Interviewer: The binder, an antibody Fv, covers a patch of helices and loops on a helix-turn-helix domain-containing protein from Lactobacillaceae.

The target sequence is: MSDLGNKKIMAENIQRLMDSHGISRRKLATDLGFSYTTLSAWLQGETYPRIDKIEMMANYFGVSKADLVERPHKENKVAETIAAHIDDDTPEEERQQIINFIENLKKARK

The starting binder is: VH: QVQLQQSGTELKKPGASVKISCKATGYTFTDYLIEWIKQRPGHGLEWIGEIYPGDGSTNYNENFKGKATFTANTSSNTVYMQLSSLTSEDSAVYYCARGTDDIAADYWGQGTLVTVSA VL: DIVMTQSQKFMSTSVGDRVSVTCKASQNVQKFLAWYQEKPGQSPKTLIYSATTRASGVPDRFTGSASGTDFTLTITNVQSEDLAEYFCQQHYKYPYTFGGGTKLEIK

Predicted structure:
């Protein structure tokens, strides 16, 4: 049920970020000092990285730890529910990005 | 041009150990995995595990943990597999093969026959 | 462990025929499926990787295909030199398991 600690979700997120950045398994392992076969086990959903490794990858890809540990957001109609999930500690830049996204969806409906 | 040359046939007694070599030529040794595969007559193929010579990292099939140990010597472009505490169940042909993320094995060694008998 | 099942242990065919060797994975392995050919007295040779991609130097009469967890190696215009045992292997998750093999005999 919870996305946290889900090996499959973590594996899919690491692979997605590698693909979008054009980063091979070899390069990721080399750049962050990860064991190649340990990274392979994470990518296969066999094991789950410790929090310090998650933070290293988040920093490397320029994303939040949430972008690694949680299911990717569905873009589209989920915008209506985003407001219900925004909390008070969401950074102002992220709030503005979310608002802009919602406005663009409203505009496209016309 | 890629070649994996394995060491020769081994005759061993139960309880001994054996070390099989696999020398790689024709490519950048540290950029590719080396896979180890066991073939017993009538039992098909069994994956033992792999080593990445680039960082020395390994992954073993659970069935071979404590039985097989991989090492690599980047100065001689050679990987080794040691099999410990040999029994008749270890009598097989053992292959090394080169691999990548996308290709489990693209080039195979010629195989090393290990025979364990009292 | 992911179990790879080759339900046909032996197959017999004639030169010029079409034959299909099947392999079923016990769970989704995506594209991470290879086919190997082992001729008598020789080490295995890679025929297909990534489920459908022929390895260099493999004749186009060898074709890999996939549908869900069902994988097929198809040999058209079978030749006498195709006498071999054929194995599938998944490399999606550790340990990288093999199918039990299918021996192809040529009449």
């Amino acid at each position: 049920m919870s996305d946290l600690g889900n090996k499959k979700i973590m594996a899919e997120n690491i692979q997605r970020l590698m693909d979008s950045h054009g980063i091979s398994r070899r390069k990721l392992a080399t750049d962050l000092g990860f064991s190649y076969t340990t990274l392979s086990a994470w990518l296969q959903g066999e094991t789950y990285p410790r929090i310090d490794k998650i933070e290293m990858m988040a920093n490397y890809f320029g994303v939040s730890k949430a972008d690694l540990v949680e299911r990717p957001h569905k873009e589209n109609k989920v915008a209506e529910t985003i407001a219900a999930h925004i909390d008070d500690d969401t950074p102002e830049e992220e709030r503005q990005q979310i608002i802009n996204f919602i406005e663009n969806l409203k505009k496209a409906r016309k | 041009q890629v070649q994996l040359q394995q060491s020769g046939t081994e005759l061993k007694k139960p309880g001994a150990s054996v070390k099989i070599s696999c020398k790689a030529t024709g490519y950048t040794f540290t950029d590719y995995l080396i896979e180890w595969i066991k073939q017993r007559p009538g039992h098909g193929l069994e994956w033992i595990g792999e080593i990445y010579p680039g960082d020395g990292s390994t992954n073993y099939n659970e069935n071979f943990k404590g039985k097989a140990t991989f090492t690599a010597n980047t100065s001689s472009n050679t990987v080794y597999m040691q099999l410990s505490s040999l029994t008749s169940e270890d009598s097989a042909v053992y292959y090394c093969a080169r691999g990548t993320d996308d290709i489990a094995a693209d080039y195979w060694g010629q195989g090393t026959l290990v025979t364990v008998s009292a | 462990d992911i179990v790879m099942t080759q339900s046909q242990k032996f197959m017999s065919t004639s030169v010029g025929d079409r034959v299909s060797v099947t392999c079923k994975a016990s769970q989704n392995v995506q594209k991470f499926l290879a086919w190997y050919q082992e001729k008598p007295g020789q080490s295995p040779k890679t025929l297909i990787y990534s489920a459908t991609t022929r390895a260099s130097g493999v004749p186009d009469r060898f074709t890999g295909s996939a549908s869900g967890t069902d994988f097929t190696l198809t040999i058209t215009n079978v030749q006498s030199e195709d006498l071999a045992e054929y194995f599938c292997q998944q490399h999606y998750k550790y340990p990288y398991t093999f199918g039990g093999g299918t021996k192809l005999e040529i009449k």

How do they meet?

Designer: All structures and outcomes here are computed, not measured. Numbering runs sequentially along each chain. The heavy-chain loops cover target Arg25, Arg26 and Ser35 through Thr37, while light-chain CDR3 covers target Ser40, Ala41, Gln44 and Glu46. Each variant is compared with the baseline, the best design so far.

Interviewer: Does heavy-chain p.Asn59Pro with light-chain p.Tyr94Arg make a better binder?

Designer: No, a poorer one is predicted. Heavy-chain Asn59 packs against target Thr37, and light-chain Tyr94 against target Ser40, Ala41 and Gln44. The variant has no reliable pose, and either mutation could be responsible.

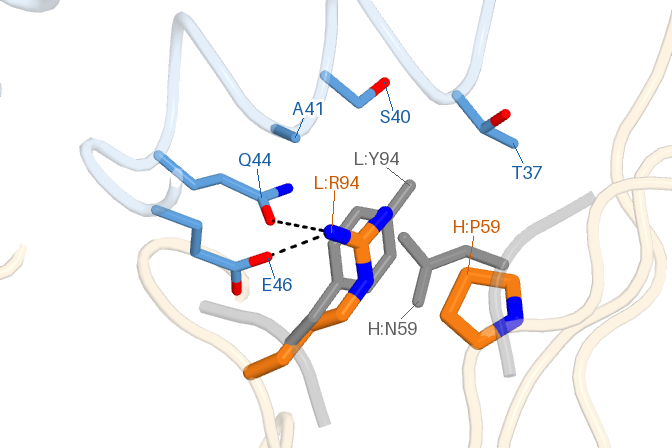
Heavy-chain p.Asn59Pro and light-chain p.Tyr94Arg near target Thr37 and Gln44, with old side chains gray, new ones orange and target residues blue. These views use one predicted model apiece and draw its polar contacts as dashes; a bond that most other predictions lack is treated as absent in the text.

Interviewer: Would you expect heavy-chain p.Ser57Trp to help engagement?

Designer: No, it should hinder it. The serine hydrogen-bonds to target Thr37 and the backbone of Tyr36 and Thr37. With tryptophan the pose is uncertain, perhaps because its ring is too bulky for that close fit.

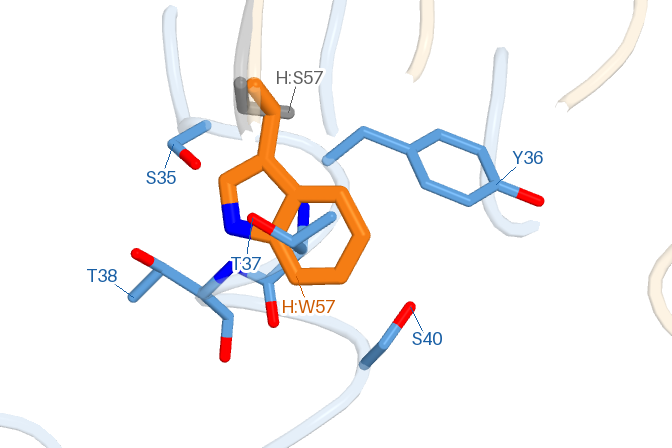
Heavy-chain p.Ser57Trp, overlaid on the baseline pose, beside target Ser35, Tyr36 and Thr37.

Interviewer: Would light-chain p.Tyr92Arg with p.Tyr96His tighten or loosen the grip?

Designer: Tighten it, by prediction, so this becomes the baseline. Light-chain Tyr92 only grazes target Gln44, whereas arginine reaches the backbone of target Leu43 with a hydrogen bond. Histidine keeps tyrosine's bond to Gln44. The new bond may explain the gain, but neither mutation is tested alone.

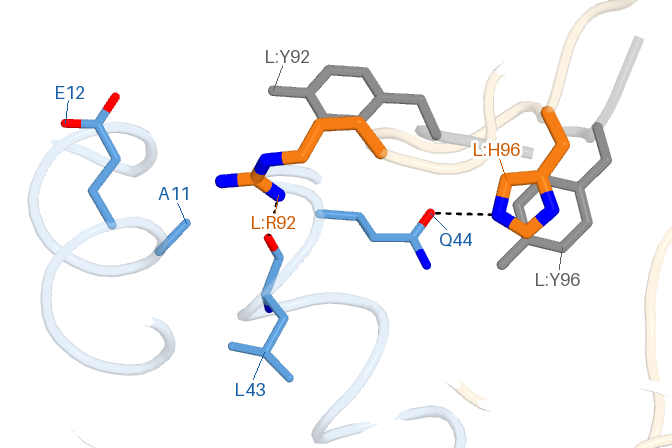
Light-chain p.Tyr92Arg and p.Tyr96His beside target Leu43 and Gln44.

Interviewer: Is the variant with heavy-chain p.Ser57Asp and light-chain p.Lys93Asn a better binder?

Designer: No, it is predicted to be far poorer, with no dependable pose. The lysine only brushes target Gln44, but the serine bonds to target Thr37. Aspartate cannot donate a hydrogen bond as a hydroxyl does, which may matter here.

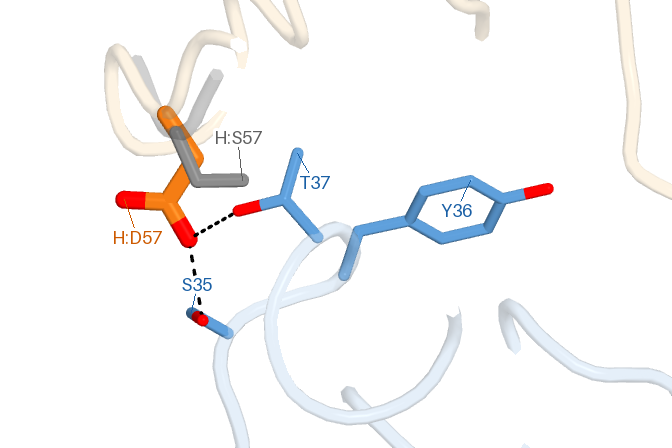
Heavy-chain p.Ser57Asp beside target Ser35, Tyr36 and Thr37.

Interviewer: Should light-chain p.His91Thr with p.Arg92His help engagement?

Designer: No, it should hinder it, and the pose is unresolved. Light-chain His91 hardly meets target Gln44. Shortening the arginine may forfeit its bond to target Leu43, though that remains an inference.

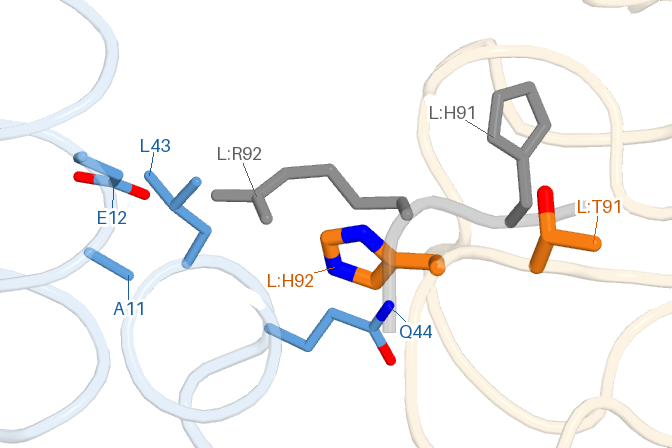
Light-chain p.His91Thr and p.Arg92His near target Leu43 and Gln44.

Interviewer: What does heavy-chain p.Asp101Glu do to the grip?

Designer: It is predicted to tighten it greatly, and is carried forward. Both residues pack against target Arg25 and bond to its backbone, but glutamate also reaches target Ser24. Its extra methylene probably eases the fit while keeping a negative charge near the target's arginines. Heavy-chain Asn59 also gains a bond to target Glu46.

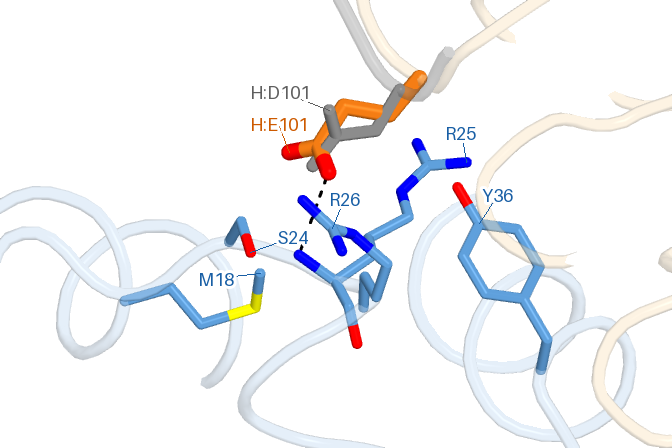
Heavy-chain p.Asp101Glu beside target Ser24, Arg25 and Arg26.

Interviewer: Does heavy-chain p.Thr100Phe give a better binder?

Designer: No, a much poorer one is expected. The threonine skims target Tyr36, and phenylalanine finds no lasting contact. The contacts don't explain so large a drop.

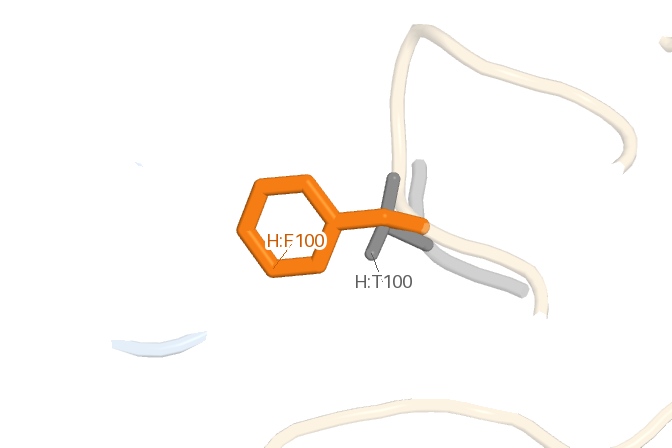
Heavy-chain p.Thr100Phe, with no target residue close enough to draw.

Interviewer: Would heavy-chain p.Glu50Tyr with light-chain p.Tyr94Asn help engagement?

Designer: No, it should hinder it severely. The glutamate just touches target Thr37, while the new tyrosine packs against target Tyr36 and Thr37 and bonds to Ser40. However, asparagine loses light-chain Tyr94's broad packing and its backbone bond to target Gln44. Added contacts in one place need not repay losses in another.

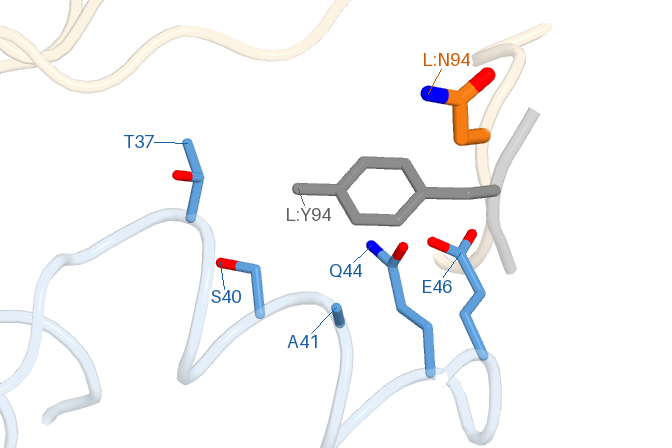
Light-chain p.Tyr94Asn near target Ser40, Ala41, Gln44 and Glu46.

Interviewer: Would heavy-chain p.Glu101Gly with light-chain p.His96Leu tighten or loosen the grip?

Designer: Loosen it sharply, by prediction, leaving no trustworthy pose. Glycine removes the side chain lying against target Ser24 and Arg25, and leucine cannot make histidine's hydrogen bond to target Gln44. Either loss could matter.

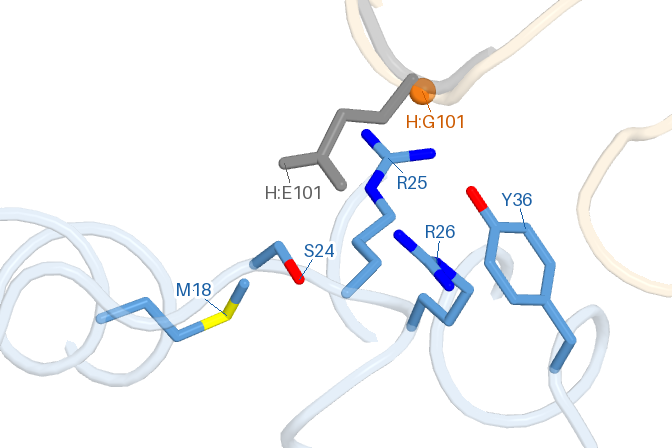
Heavy-chain p.Glu101Gly, overlaid on the baseline pose, near target Ser24 and Arg25.

Interviewer: Does light-chain p.Lys93Asn with p.His96Tyr make a better binder?

Designer: Yes, the prediction is better, and the baseline takes both. Where lysine only brushes target Gln44, asparagine's amide seems well placed, with bonds to the Gln44 backbone and to target Glu46. The restored tyrosine keeps the bond to Gln44. The credit belongs to the pair, though this suggests that aspartate was the trouble when asparagine accompanied heavy-chain p.Ser57Asp.

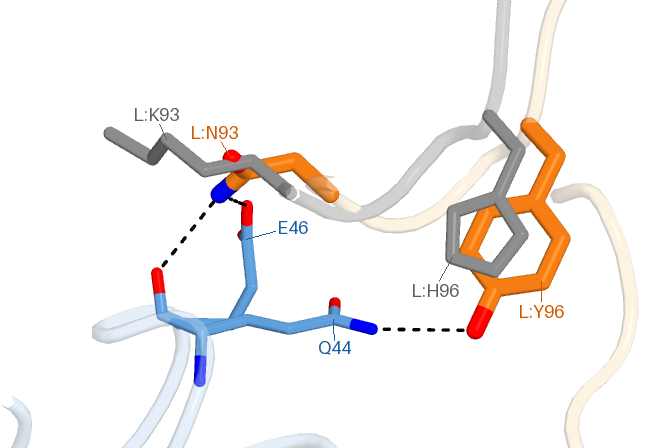
Light-chain p.Lys93Asn and p.His96Tyr beside target Gln44 and Glu46.

Interviewer: Would you expect light-chain p.Gln30Lys to help engagement?

Designer: No, predicted engagement is about the same, so the baseline stays. Neither side chain in this CDR1 position keeps contact with the target.

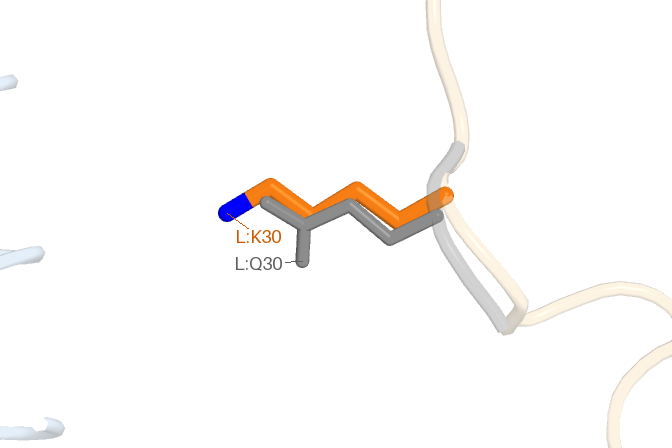
Light-chain p.Gln30Lys, with no target residue close enough to draw.

Interviewer: How do heavy-chain p.Glu50Gln and p.Asp55Lys affect the grip?

Designer: They should loosen it greatly, and no clear pose emerges. Heavy-chain Glu50 has little contact, but Asp55 bonds to the backbone of target Tyr36. Lysine reverses the charge and cannot accept a backbone amide's hydrogen, a plausible contributor.

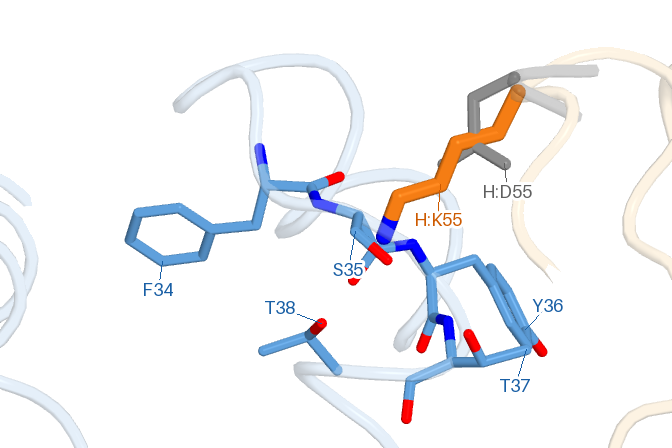
Heavy-chain p.Asp55Lys, overlaid on the baseline pose, near target Ser35, Tyr36 and Thr37.

Interviewer: Is heavy-chain p.Glu50Thr with light-chain p.Tyr94Ile a better binder?

Designer: No, it is modelled as far poorer. Threonine loses glutamate's faint contact with target Thr37. Isoleucine only grazes target Gln44 and Glu46, so hydrophobicity alone seems not to replace the flat ring's packing.

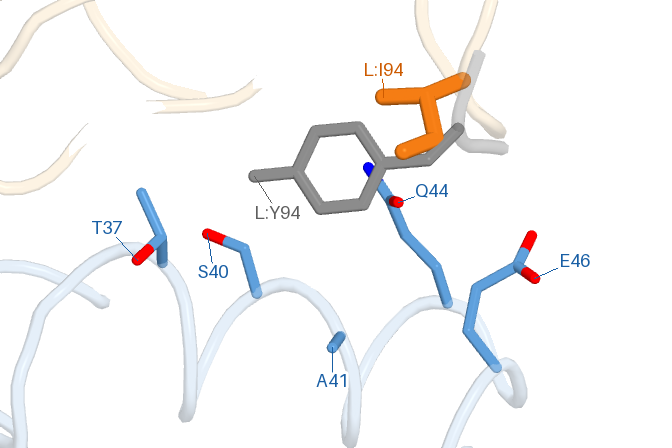
Light-chain p.Tyr94Ile near target Ser40, Ala41, Gln44 and Glu46.

Interviewer: Would heavy-chain p.Glu50Ile alone help engagement?

Designer: No, it should hinder it. Both residues only skim target Thr37, so contacts don't explain this. The glutamate may support the surrounding loops, and its loss could contribute in the paired variants too.

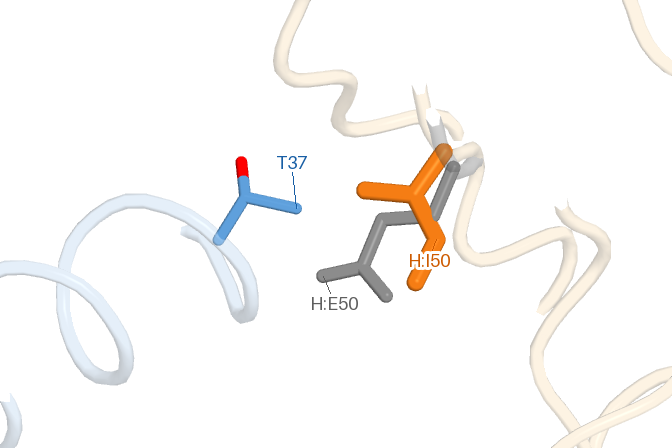
Heavy-chain p.Glu50Ile near target Thr37.

Interviewer: Would heavy-chain p.Glu50Ser with p.Asn59Thr tighten or loosen the grip?

Designer: Loosen it greatly, by prediction. Threonine packs against target Thr37 as asparagine does, while serine makes no steady contact. Farther away, heavy-chain Glu101 loses its bond to target Arg25 and light-chain Tyr94 its packing against target Ala41, suggesting a wider shift.

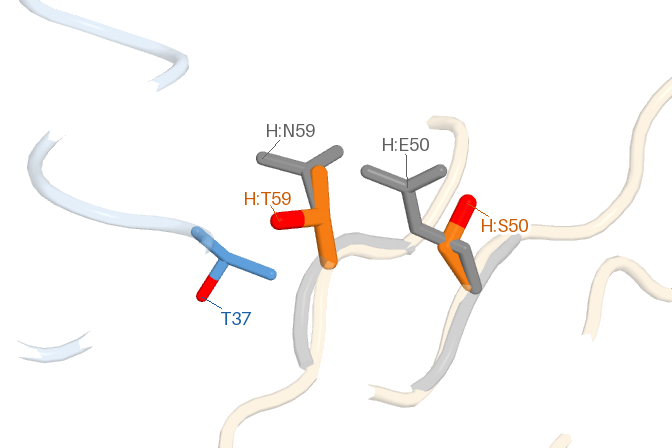
Heavy-chain p.Glu50Ser and p.Asn59Thr near target Thr37.

Interviewer: Does light-chain p.Tyr94Arg with p.Tyr96Trp make a better binder?

Designer: No, a far poorer one is predicted. Arginine forms a salt bridge with target Glu46 but gives up the packing against target Ser40, Ala41 and Gln44. Tryptophan loses the hydrogen bond to Gln44, and light-chain Asn93 loses its bonds too. The salt bridge apparently cannot replace that network.

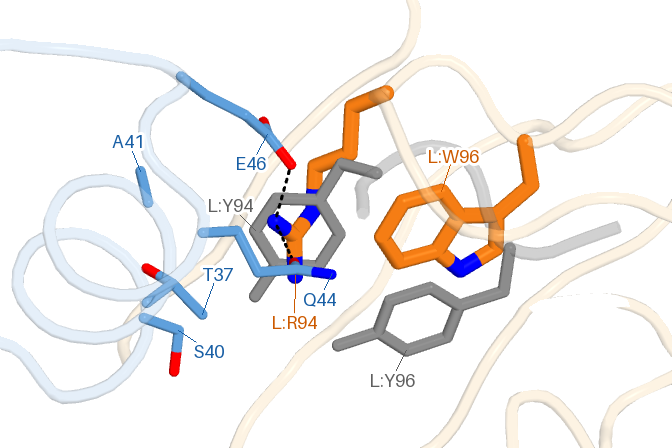
Light-chain p.Tyr94Arg and p.Tyr96Trp near target Ser40, Gln44 and Glu46.

Interviewer: Which design is best overall?

Designer: The one carrying heavy-chain p.Asp101Glu with light-chain p.Tyr92Arg and p.Lys93Asn. It has a confidently modelled interface and is predicted to bind far better than the start.

Its sequence is: VH: QVQLQQSGTELKKPGASVKISCKATGYTFTDYLIEWIKQRPGHGLEWIGEIYPGDGSTNYNENFKGKATFTANTSSNTVYMQLSSLTSEDSAVYYCARGTEDIAADYWGQGTLVTVSA VL: DIVMTQSQKFMSTSVGDRVSVTCKASQNVQKFLAWYQEKPGQSPKTLIYSATTRASGVPDRFTGSASGTDFTLTITNVQSEDLAEYFCQQHRNYPYTFGGGTKLEIK

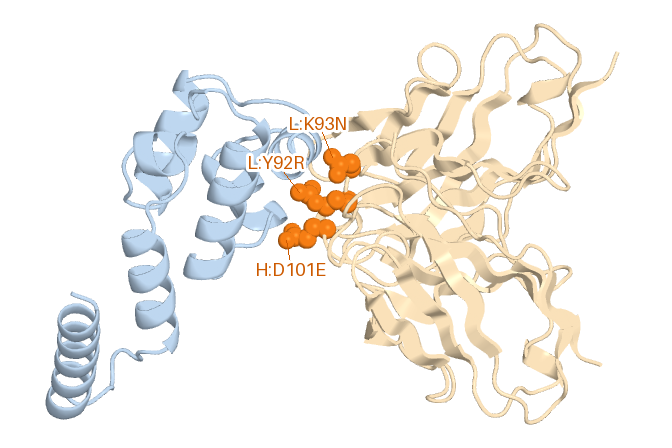
The final complex, with the target pale blue, the binder pale orange and side chains differing from the start as orange spheres.

Interviewer: What does this target want from a binder?

Designer: The predictions favor glutamate at heavy-chain 101, against target Arg25, which is the clearest single gain. Target Tyr36 and Thr37 suit compact hydrogen-bonding partners, heavy-chain Asp55 and Ser57, with heavy-chain Leu33, Tyr52 and Asn59 packing alongside.

Around target Gln44, they favor light-chain Arg92 and Asn93, the ring of light-chain Tyr94, and a hydrogen-bonding residue at light-chain 96, although that evidence comes from paired mutations. In the final model, light-chain Arg92 packs against Gln44 instead of bonding to target Leu43.

They argue against bulk at heavy-chain 57 or 100, against trading the Tyr94 ring for a salt bridge, and against replacing heavy-chain Glu50, however little it touches the target.